Biochemist: The target is the Holliday junction DNA helicase RuvB C-terminal domain-containing protein from the Terrabacteria group, possibly a single domain of it: RGTPRIANRLLRRVRDFAQVRGEGGITLPLAVEALERLQVDRLGLDHIDHKLLLAIIEKFAGGPVGLETMAAVIGEEAQTIEEVYEPYLLQIGLLQRTPRGRVVTPAAYAHFEMEVPKR

The starting antibody Fv, numbered sequentially along each chain, is: VH: QVQLVQSGAEVKKPGSSVKVSCKASGYTSFGDYINWVRQAPGQGLEYLGIINLYFGIANYNEKFKGRVTITADKSTSTAYMELSSLRSEDTAVYYCARYNLFSFLGEGAFDVWGQGTMVTVSS VL: DVVMTQSPLSLPVTLGQPASISCRSSQSLLDSDGYNLLYWFQQRPGQSPRRLIYQASNRASGVPDRFSGSGSGTDFTLKISRVEAEDVGVYYCMQTLKPQKTFGQGTKLEIK

In silico complex, binder last:
């Protein structure tokens, strides 16, 4: 239930951690250690994912917001947001692209313990 | 190691307001939330609301919407709960409790509680 | 609101004997990923609540292994395999499936 998408992102991060440690392979104890060290939530979201989504919710009422504005607000390079973070958020349905910019979805509000603003 | 330290006991008159603080000491991050819960004498636990300490975004129990205001000061890692138009039935111990959303398996939900703040509303 | 119903509300137990507390929710607490968003807390006399069990069955750090949680969906159980004097207090279940978090009424555990 979204597990393959989350698992693929987590697996890549665990593999990067294992390579830094010089172990080469992924074991259950290493995977547990890597997940604890990466500081990720149940959806595989890290600190930057939280900063990005919560900034859109708080500063832009859930969007729409442009890439360059997002980059400026959270202090990240636009290319990093677009290439590293955004694809996963689109894939798991927390973010959408529209002609006017990026919009946070009701699923993201629920994940962050929030109710969707009334319109 | 996060600890939550709350402000001291308060005695208030009906119709007034009270503001309780909850200071998080130790490391805090974007995923740190503070929940507010109260307990009237001899009664069970009642949820009031939640706030993200870093962004200051709050969500409330609908029962208290309009009377409760939850705010945060990021620079001091302190959450505040203000309850207005106090009634005698608002006499309770008010607790803050942490929710850390960065816990992978949900083990960060309500893992740390403040010591509680007694608020007494009497004429 | 999700209504949480505990039973019994009062539980006198002989030292060294098992104890069992039931919690039932008005709707399923399974999230879309299959996790039961149900928590158990212990409140000793004069103290703040302390988390015992997270997500129905996971024992929190520092909680003795005589405590265990089980159940799924709407029916959940907290068990104490061998009650000790320090277990006196009130036990609460809580759901976090909805933003409006709700608690059971509490179960007061006392030593006979």
């Amino acid at each position: 239930r979204g597990t393959p998408r989350i698992a693929n992102r987590l697996l890549r991060r665990v593999r990067d951690f294992a390579q830094v440690r010089g172990e080469g392979g992924i074991t259950l104890p290493l995977a547990v250690e890597a997940l604890e060290r990466l500081q990720v939530d149940r959806l595989g979201l890290d600190h930057i994912d939280h900063k990005l989504l919560l900034a859109i919710i708080e500063k832009f009422a859930g969007g729409p917001v442009g890439l360059e504005t997002m980059a400026a607000v959270i202090g990240e390079e636009a290319q990093t947001i677009e290439e590293v973070y955004e694809p996963y958020l689109l894939q798991i349905g927390l973010l959408q692209r529209t002609p006017r910019g990026r919009v946070v979805t009701p699923a993201a509000y629920a994940h962050f313990e929030m109710e969707v603003p009334k319109r | 190691q996060v600890q939550l330290v709350q402000s001291g006991a308060e005695v208030k008159k009906p119709g007034s307001s009270v503001k309780v603080s909850c200071k998080a000491s130790g490391y805090t991050s974007f995923g740190d939330y503070i929940n507010w819960v109260r307990q009237a004498p001899g009664q069970g636990l009642e949820y009031l609301g939640i706030i993200n300490l870093y962004f200051g975004i709050a969500n409330y129990n609908e029962k208290f919407k309009g009377r409760v205001t939850i705010t945060a000061d990021k620079s001091t890692s302190t959450a505040y709960m203000e309850l207005s138009s106090l009634r005698s039935e608002d006499t309770a111990v008010y607790y803050c409790a942490r929710y850390n959303l960065f816990s992978f398996l949900g083990e960060g939900a309500f893992d740390v509680w403040g010591q509680g703040t007694m608020v007494t509303v009497s004429s | 609101d999700v209504v949480m119903t505990q039973s019994p509300l009062s539980l006198p137990v002989t030292l060294g004997q098992p104890a069992s507390i039931s919690c039932r929710s008005s709707q399923s607490l399974l999230d879309s990923d299959g996790y039961n968003l149900l928590y158990w807390f212990q409140q000793r006399p004069g103290q703040s609540p302390r988390r015992l069990i997270y997500q129905a069955s996971n024992r929190a750090s520092g909680v003795p292994d005589r405590f265990s949680g089980s159940g799924s969906g709407t029916d959940f159980t907290l068990k104490i395999s061998r009650v000790e004097a320090e277990d006196v207090g009130v036990y609460y279940c809580m759901q976090t499936l909805k933003p409006q978090k709700t608690f059971g009424q509490g179960t007061k555990l006392e030593i006979k």

Where does it sit?

Structural biologist: Heavy CDR-H1 and CDR-H2 meet a target helix bearing H47, K51, L54 and E58. CDR-H3 reaches the target loop from Q39 to R42, and both antibody chains contact another, from E113 to E115. All structures and outcomes here are predictions, not measurements, and real binding may differ.

Biochemist: What does light S32Y, in CDR-L1, do?

Structural biologist: It is predicted to be harmless, ranking about the same. Serine only grazes target R1, while tyrosine hydrogen-bonds to target R5. That bond brings no clear advantage, so serine stays.

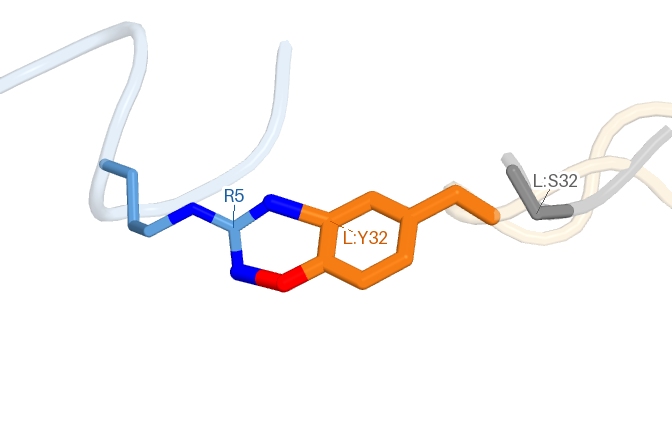
Light S32Y beside target R5, with the old side chain gray, the new one orange and the target blue. Only one of the repeated predictions is pictured each time, with dashes for its possible hydrogen bonds; the text follows the consensus of the predictions, so the two can differ.

Biochemist: And heavy Y33W + light P99E, in CDR-H1 and CDR-L3?

Structural biologist: That mutant ranks lower. Heavy Y33 brushes target L54 and F112, and light P99 rests against target E115. Neither replacement can be placed reliably. Glutamate might be repelled by E115, or tryptophan might be too bulky, but their effects cannot be separated.

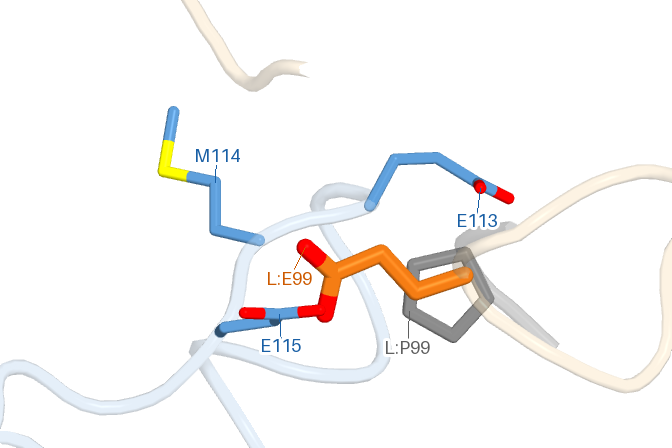
Light P99E laid onto the earlier design's pose, with target E113, M114 and E115.

Biochemist: What about heavy F104Y, in CDR-H3?

Structural biologist: It is expected to help, and gives the best design so far. Phenylalanine lies against target L10, L35, D41 and R42, whereas tyrosine, with its added hydroxyl, keeps only L35. These contacts do not explain the gain.

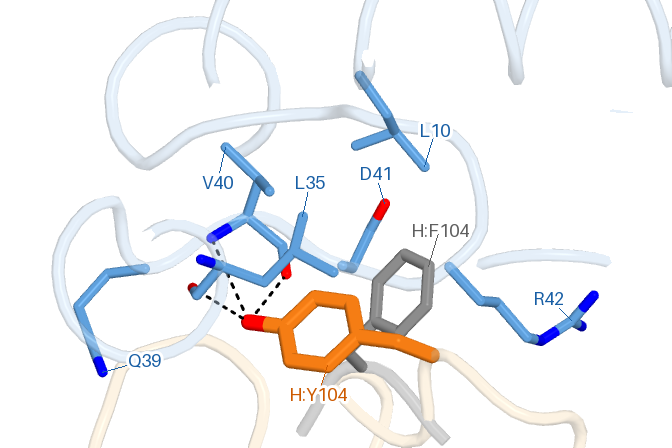
Heavy F104Y with target L10, L35, D41 and R42.

Biochemist: On that background, how does heavy I57V + F102L fare?

Structural biologist: It is predicted to bind more tightly, and both mutations carry forward. In CDR-H2, valine keeps isoleucine's contacts with target L54, E58 and M114. In CDR-H3, leucine retains target V40 and D41 but releases Q39, which now hydrogen-bonds to heavy Y27. Heavy N59 moves its hydrogen bond from the backbone of target E113 to that of E115. Smaller hydrophobic side chains may let the loops settle better, though neither mutation can be credited alone.

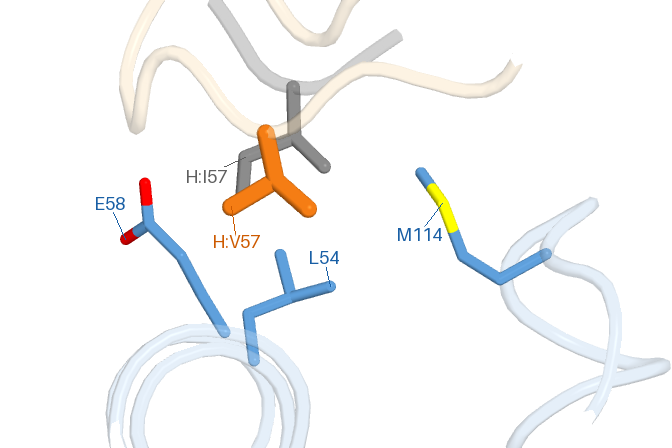
Heavy I57V with target L54, E58 and M114.

Biochemist: What happens with heavy F30Y, in CDR-H1?

Structural biologist: It ranks far lower than the best design so far. Phenylalanine nestles among target Q39, D46, H47 and H50. Tyrosine keeps H47 and hydrogen-bonds to target K51, but the antibody shifts, and heavy Y54 loses target H47 while heavy F55 loses H50. The original niche probably has no room for a hydroxyl.

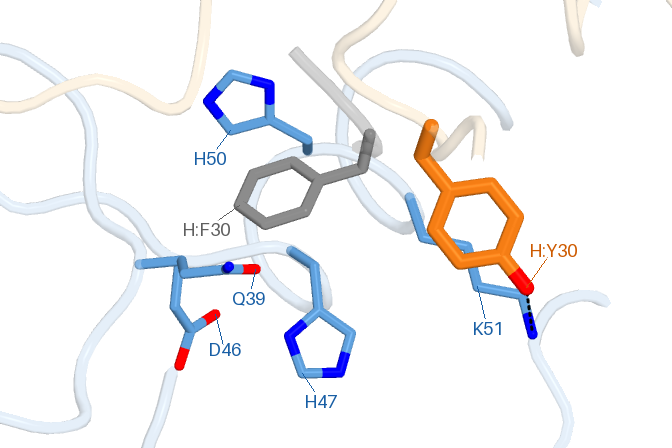
Heavy F30Y with target Q39, D46, H47, H50 and K51.

Biochemist: And heavy L102Y?

Structural biologist: That is expected to hurt badly. Leucine sits against target V40 and D41, while tyrosine's placement is too uncertain to interpret. Phenylalanine fits here in earlier designs, so the ring alone is unlikely to be the problem.

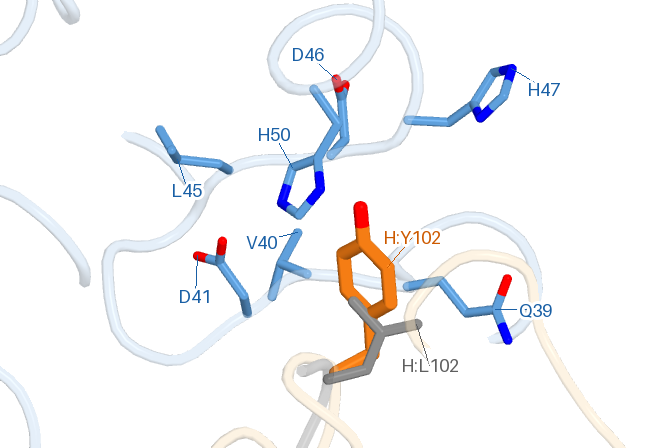
Heavy L102Y with target V40, D41 and their neighbours.

Biochemist: What about threonine there, heavy L102T?

Structural biologist: The mutant is predicted to bind much more weakly. Threonine still touches target V40 and D41, but neighbouring heavy L101 loses target H50 and H111. Leucine may support the loop in a way that a short, polar side chain cannot.

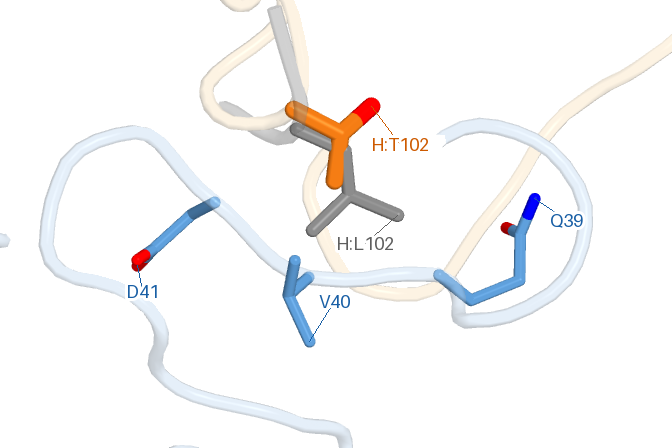
Heavy L102T with target Q39, V40 and D41.

Biochemist: How does heavy F55I + L102N do?

Structural biologist: It ranks far lower. Heavy F55, in CDR-H2, covers target H50, K51 and L54, and heavy L102 meets V40 and D41. Neither new residue has a dependable position. Losing a flat ring against the helix or a hydrophobic group against the loop could each be responsible.

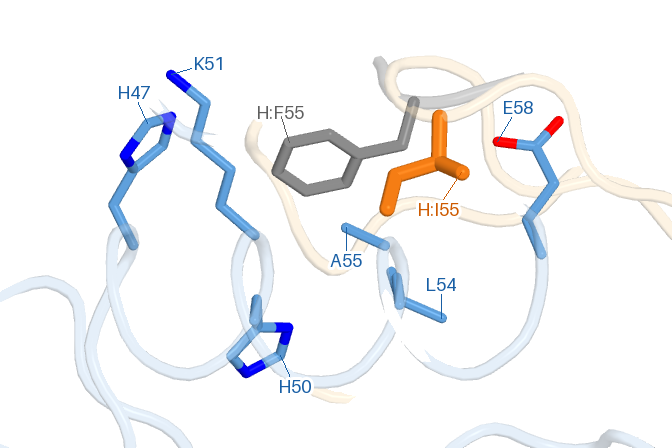
Heavy F55I laid onto the earlier design's pose, with target H50, K51 and L54.

Biochemist: What is the prediction for heavy V57M?

Structural biologist: It is expected to hurt. Methionine keeps valine's contacts with target L54, E58 and M114 and also reaches target I57. However, heavy Y27 loses its bond to target Q39, and heavy F30 leaves Q39 and D46. The longer side chain seems to gain locally at the expense of CDR-H1.

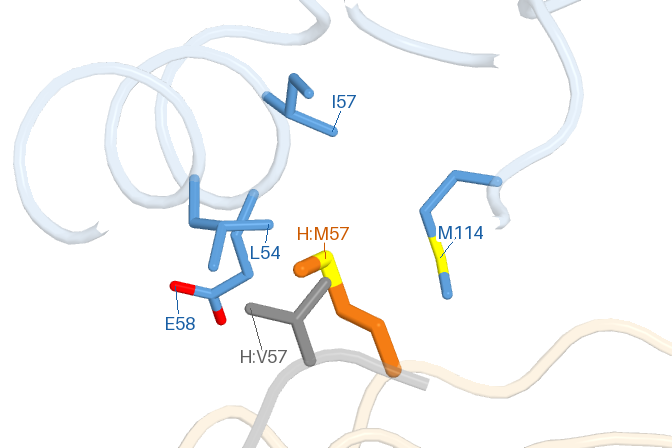
Heavy V57M with target L54, I57, E58 and M114.

Biochemist: And heavy I50N, also in CDR-H2?

Structural biologist: It is predicted to be very harmful. Isoleucine presses against target E113, whereas asparagine hydrogen-bonds to its backbone. Meanwhile heavy L101 loses target H50 and H111, and light Q100 loses a bond to target E115. The new hydrogen bond apparently cannot replace the nonpolar support.

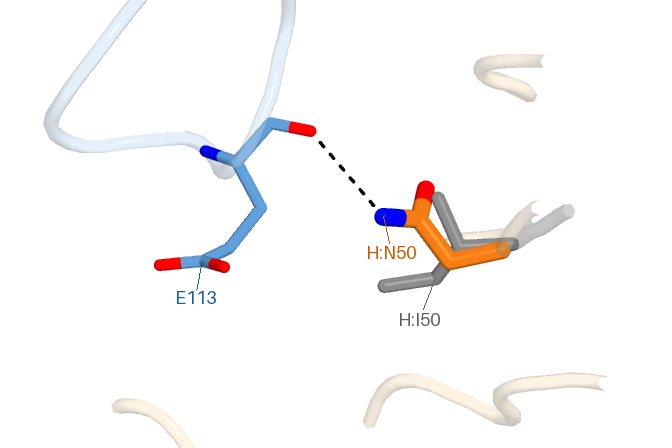
Heavy I50N with target E113.

Biochemist: What does heavy F55Y do?

Structural biologist: This mutant is predicted to bind more weakly. Tyrosine keeps the ring's contacts with target H50, K51 and L54 and adds a hydrogen bond to the backbone of H47. The contacts don't account for the drop, though stripping water from the hydroxyl may cost more than the bond returns.

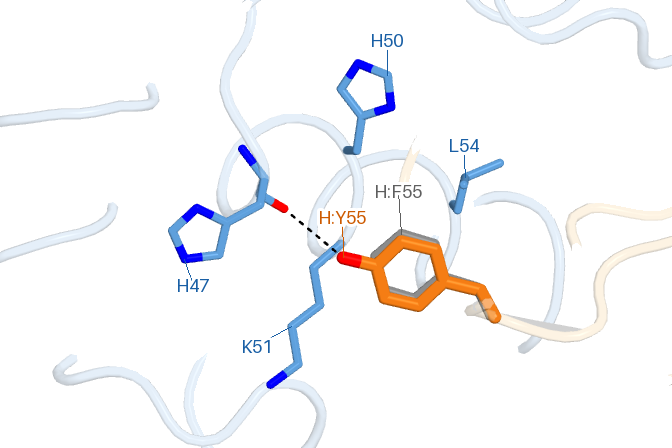
Heavy F55Y with target H47, H50, K51 and L54.

Biochemist: How about heavy N59R, further along CDR-H2?

Structural biologist: It ranks far lower. Asparagine lies against target M114 and E115 and hydrogen-bonds to the E115 backbone. Arginine merely skims M114, and the antibody moves, taking heavy F30 off target Q39 and D46. Despite the nearby glutamates, a short backbone partner seems to suit this spot better than a long cation.

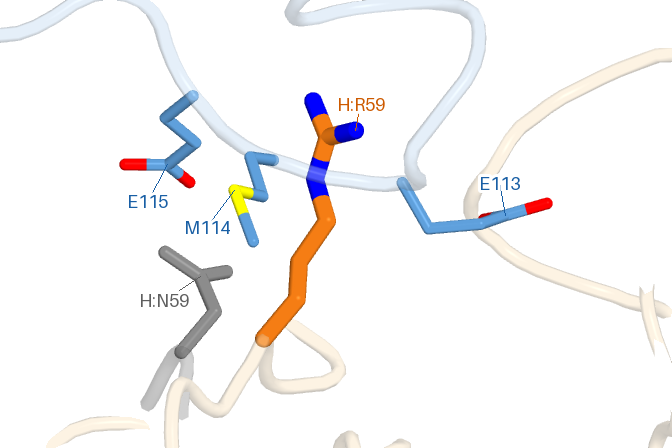
Heavy N59R with target E113, M114 and E115.

Biochemist: And heavy Y104R + light D33T?

Structural biologist: The pair is predicted to be harmful. In the best design so far, heavy Y104 leans on target R42, and light D33, in CDR-L1, forms a salt bridge with it. The new arginine finds no lasting contact, and threonine offers only a hydrogen bond. Adding positive charge and removing negative charge near R42 could both contribute.

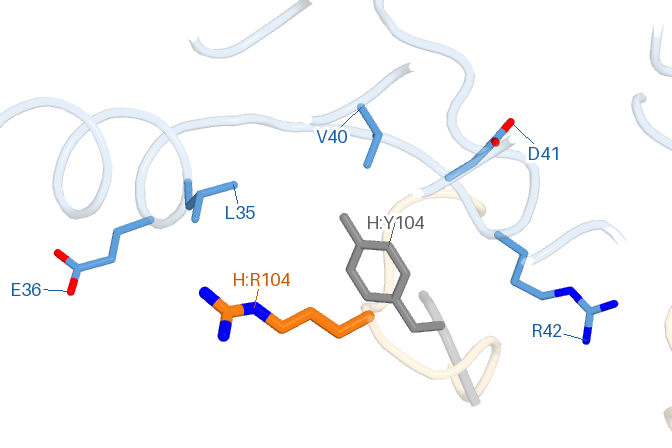
Heavy Y104R with target L35, E36, V40, D41 and R42.

Biochemist: What about heavy Y104F, returning to the starting residue?

Structural biologist: It ranks higher and becomes the best design so far. Tyrosine touches only target R42, while phenylalanine spreads across V40, D41 and R42. The earlier preference for tyrosine has reversed, which suggests that the mutations at heavy 57 and 102 change how this ring sits.

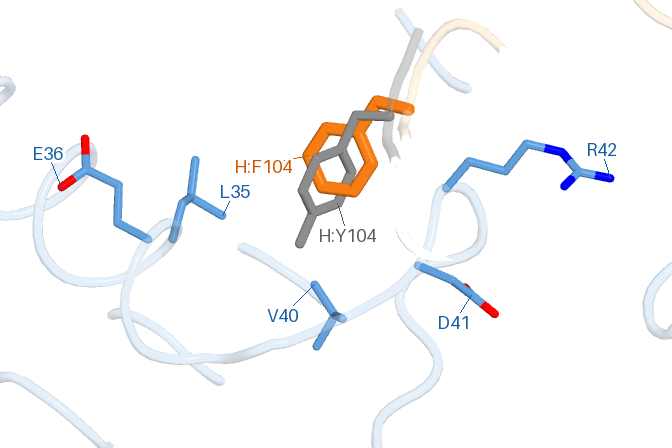
Heavy Y104F with target L35, E36, V40, D41 and R42.

Biochemist: From there, how does heavy L102K + F104V fare?

Structural biologist: Much weaker binding is predicted. Leucine touches target D41 and phenylalanine covers V40 to R42, but where their replacements sit is unclear. Lysine near an aspartate is no guarantee of a salt bridge, and valine offers less surface than a ring. Either could be at fault.

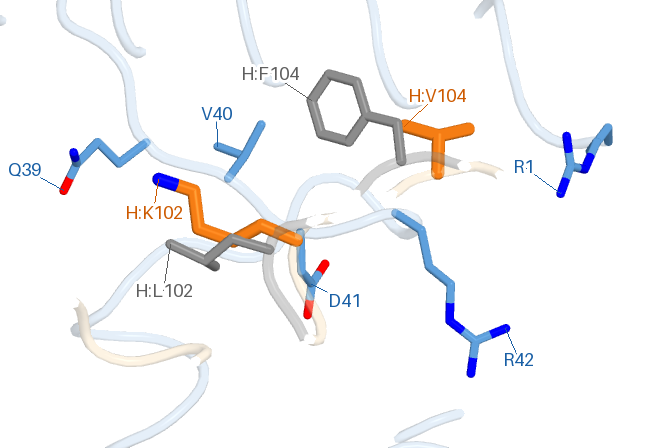
Heavy L102K + F104V with target V40, D41 and R42.

Biochemist: Which design comes out best overall?

Structural biologist: The one carrying heavy I57V + F102L, with heavy 104 back to phenylalanine: VH: QVQLVQSGAEVKKPGSSVKVSCKASGYTSFGDYINWVRQAPGQGLEYLGIINLYFGVANYNEKFKGRVTITADKSTSTAYMELSSLRSEDTAVYYCARYNLLSFLGEGAFDVWGQGTMVTVSS VL: DVVMTQSPLSLPVTLGQPASISCRSSQSLLDSDGYNLLYWFQQRPGQSPRRLIYQASNRASGVPDRFSGSGSGTDFTLKISRVEAEDVGVYYCMQTLKPQKTFGQGTKLEIK

It ranks far higher than the start, and its predicted interface is moderately confident.

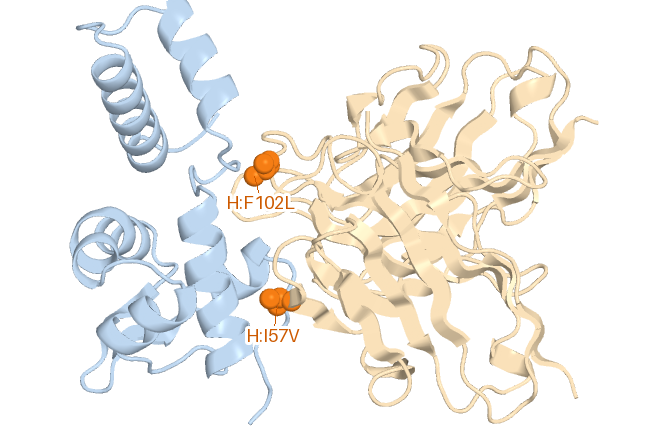
The whole final complex, target pale blue and binder pale orange, with heavy V57 and L102 as orange spheres.

Biochemist: So what does this target want from a binder?

Structural biologist: Along the target helix from H47 to E58, the predictions favor phenylalanine at heavy 30 and 55 and a compact valine at heavy 57, with heavy Y54 and L101 adding contact. At the target's Q39 to R42 loop, they favor leucine at heavy 102 and, in that setting, phenylalanine at heavy 104, while heavy Y27 hydrogen-bonds to Q39. At target E113 to E115, they favor nonpolar heavy I50 and the short, backbone-binding heavy N59. Heavy Y99 and light K101 also hold target E113, by a hydrogen bond and a salt bridge, though no mutant tests them.

The predictions argue against hydroxyls on the rings at heavy 30 and 55, polar residues at heavy 50 and 102, and long side chains at heavy 57 and 59. Above all, they favor keeping the existing packing over gaining a hydrogen bond that disturbs it.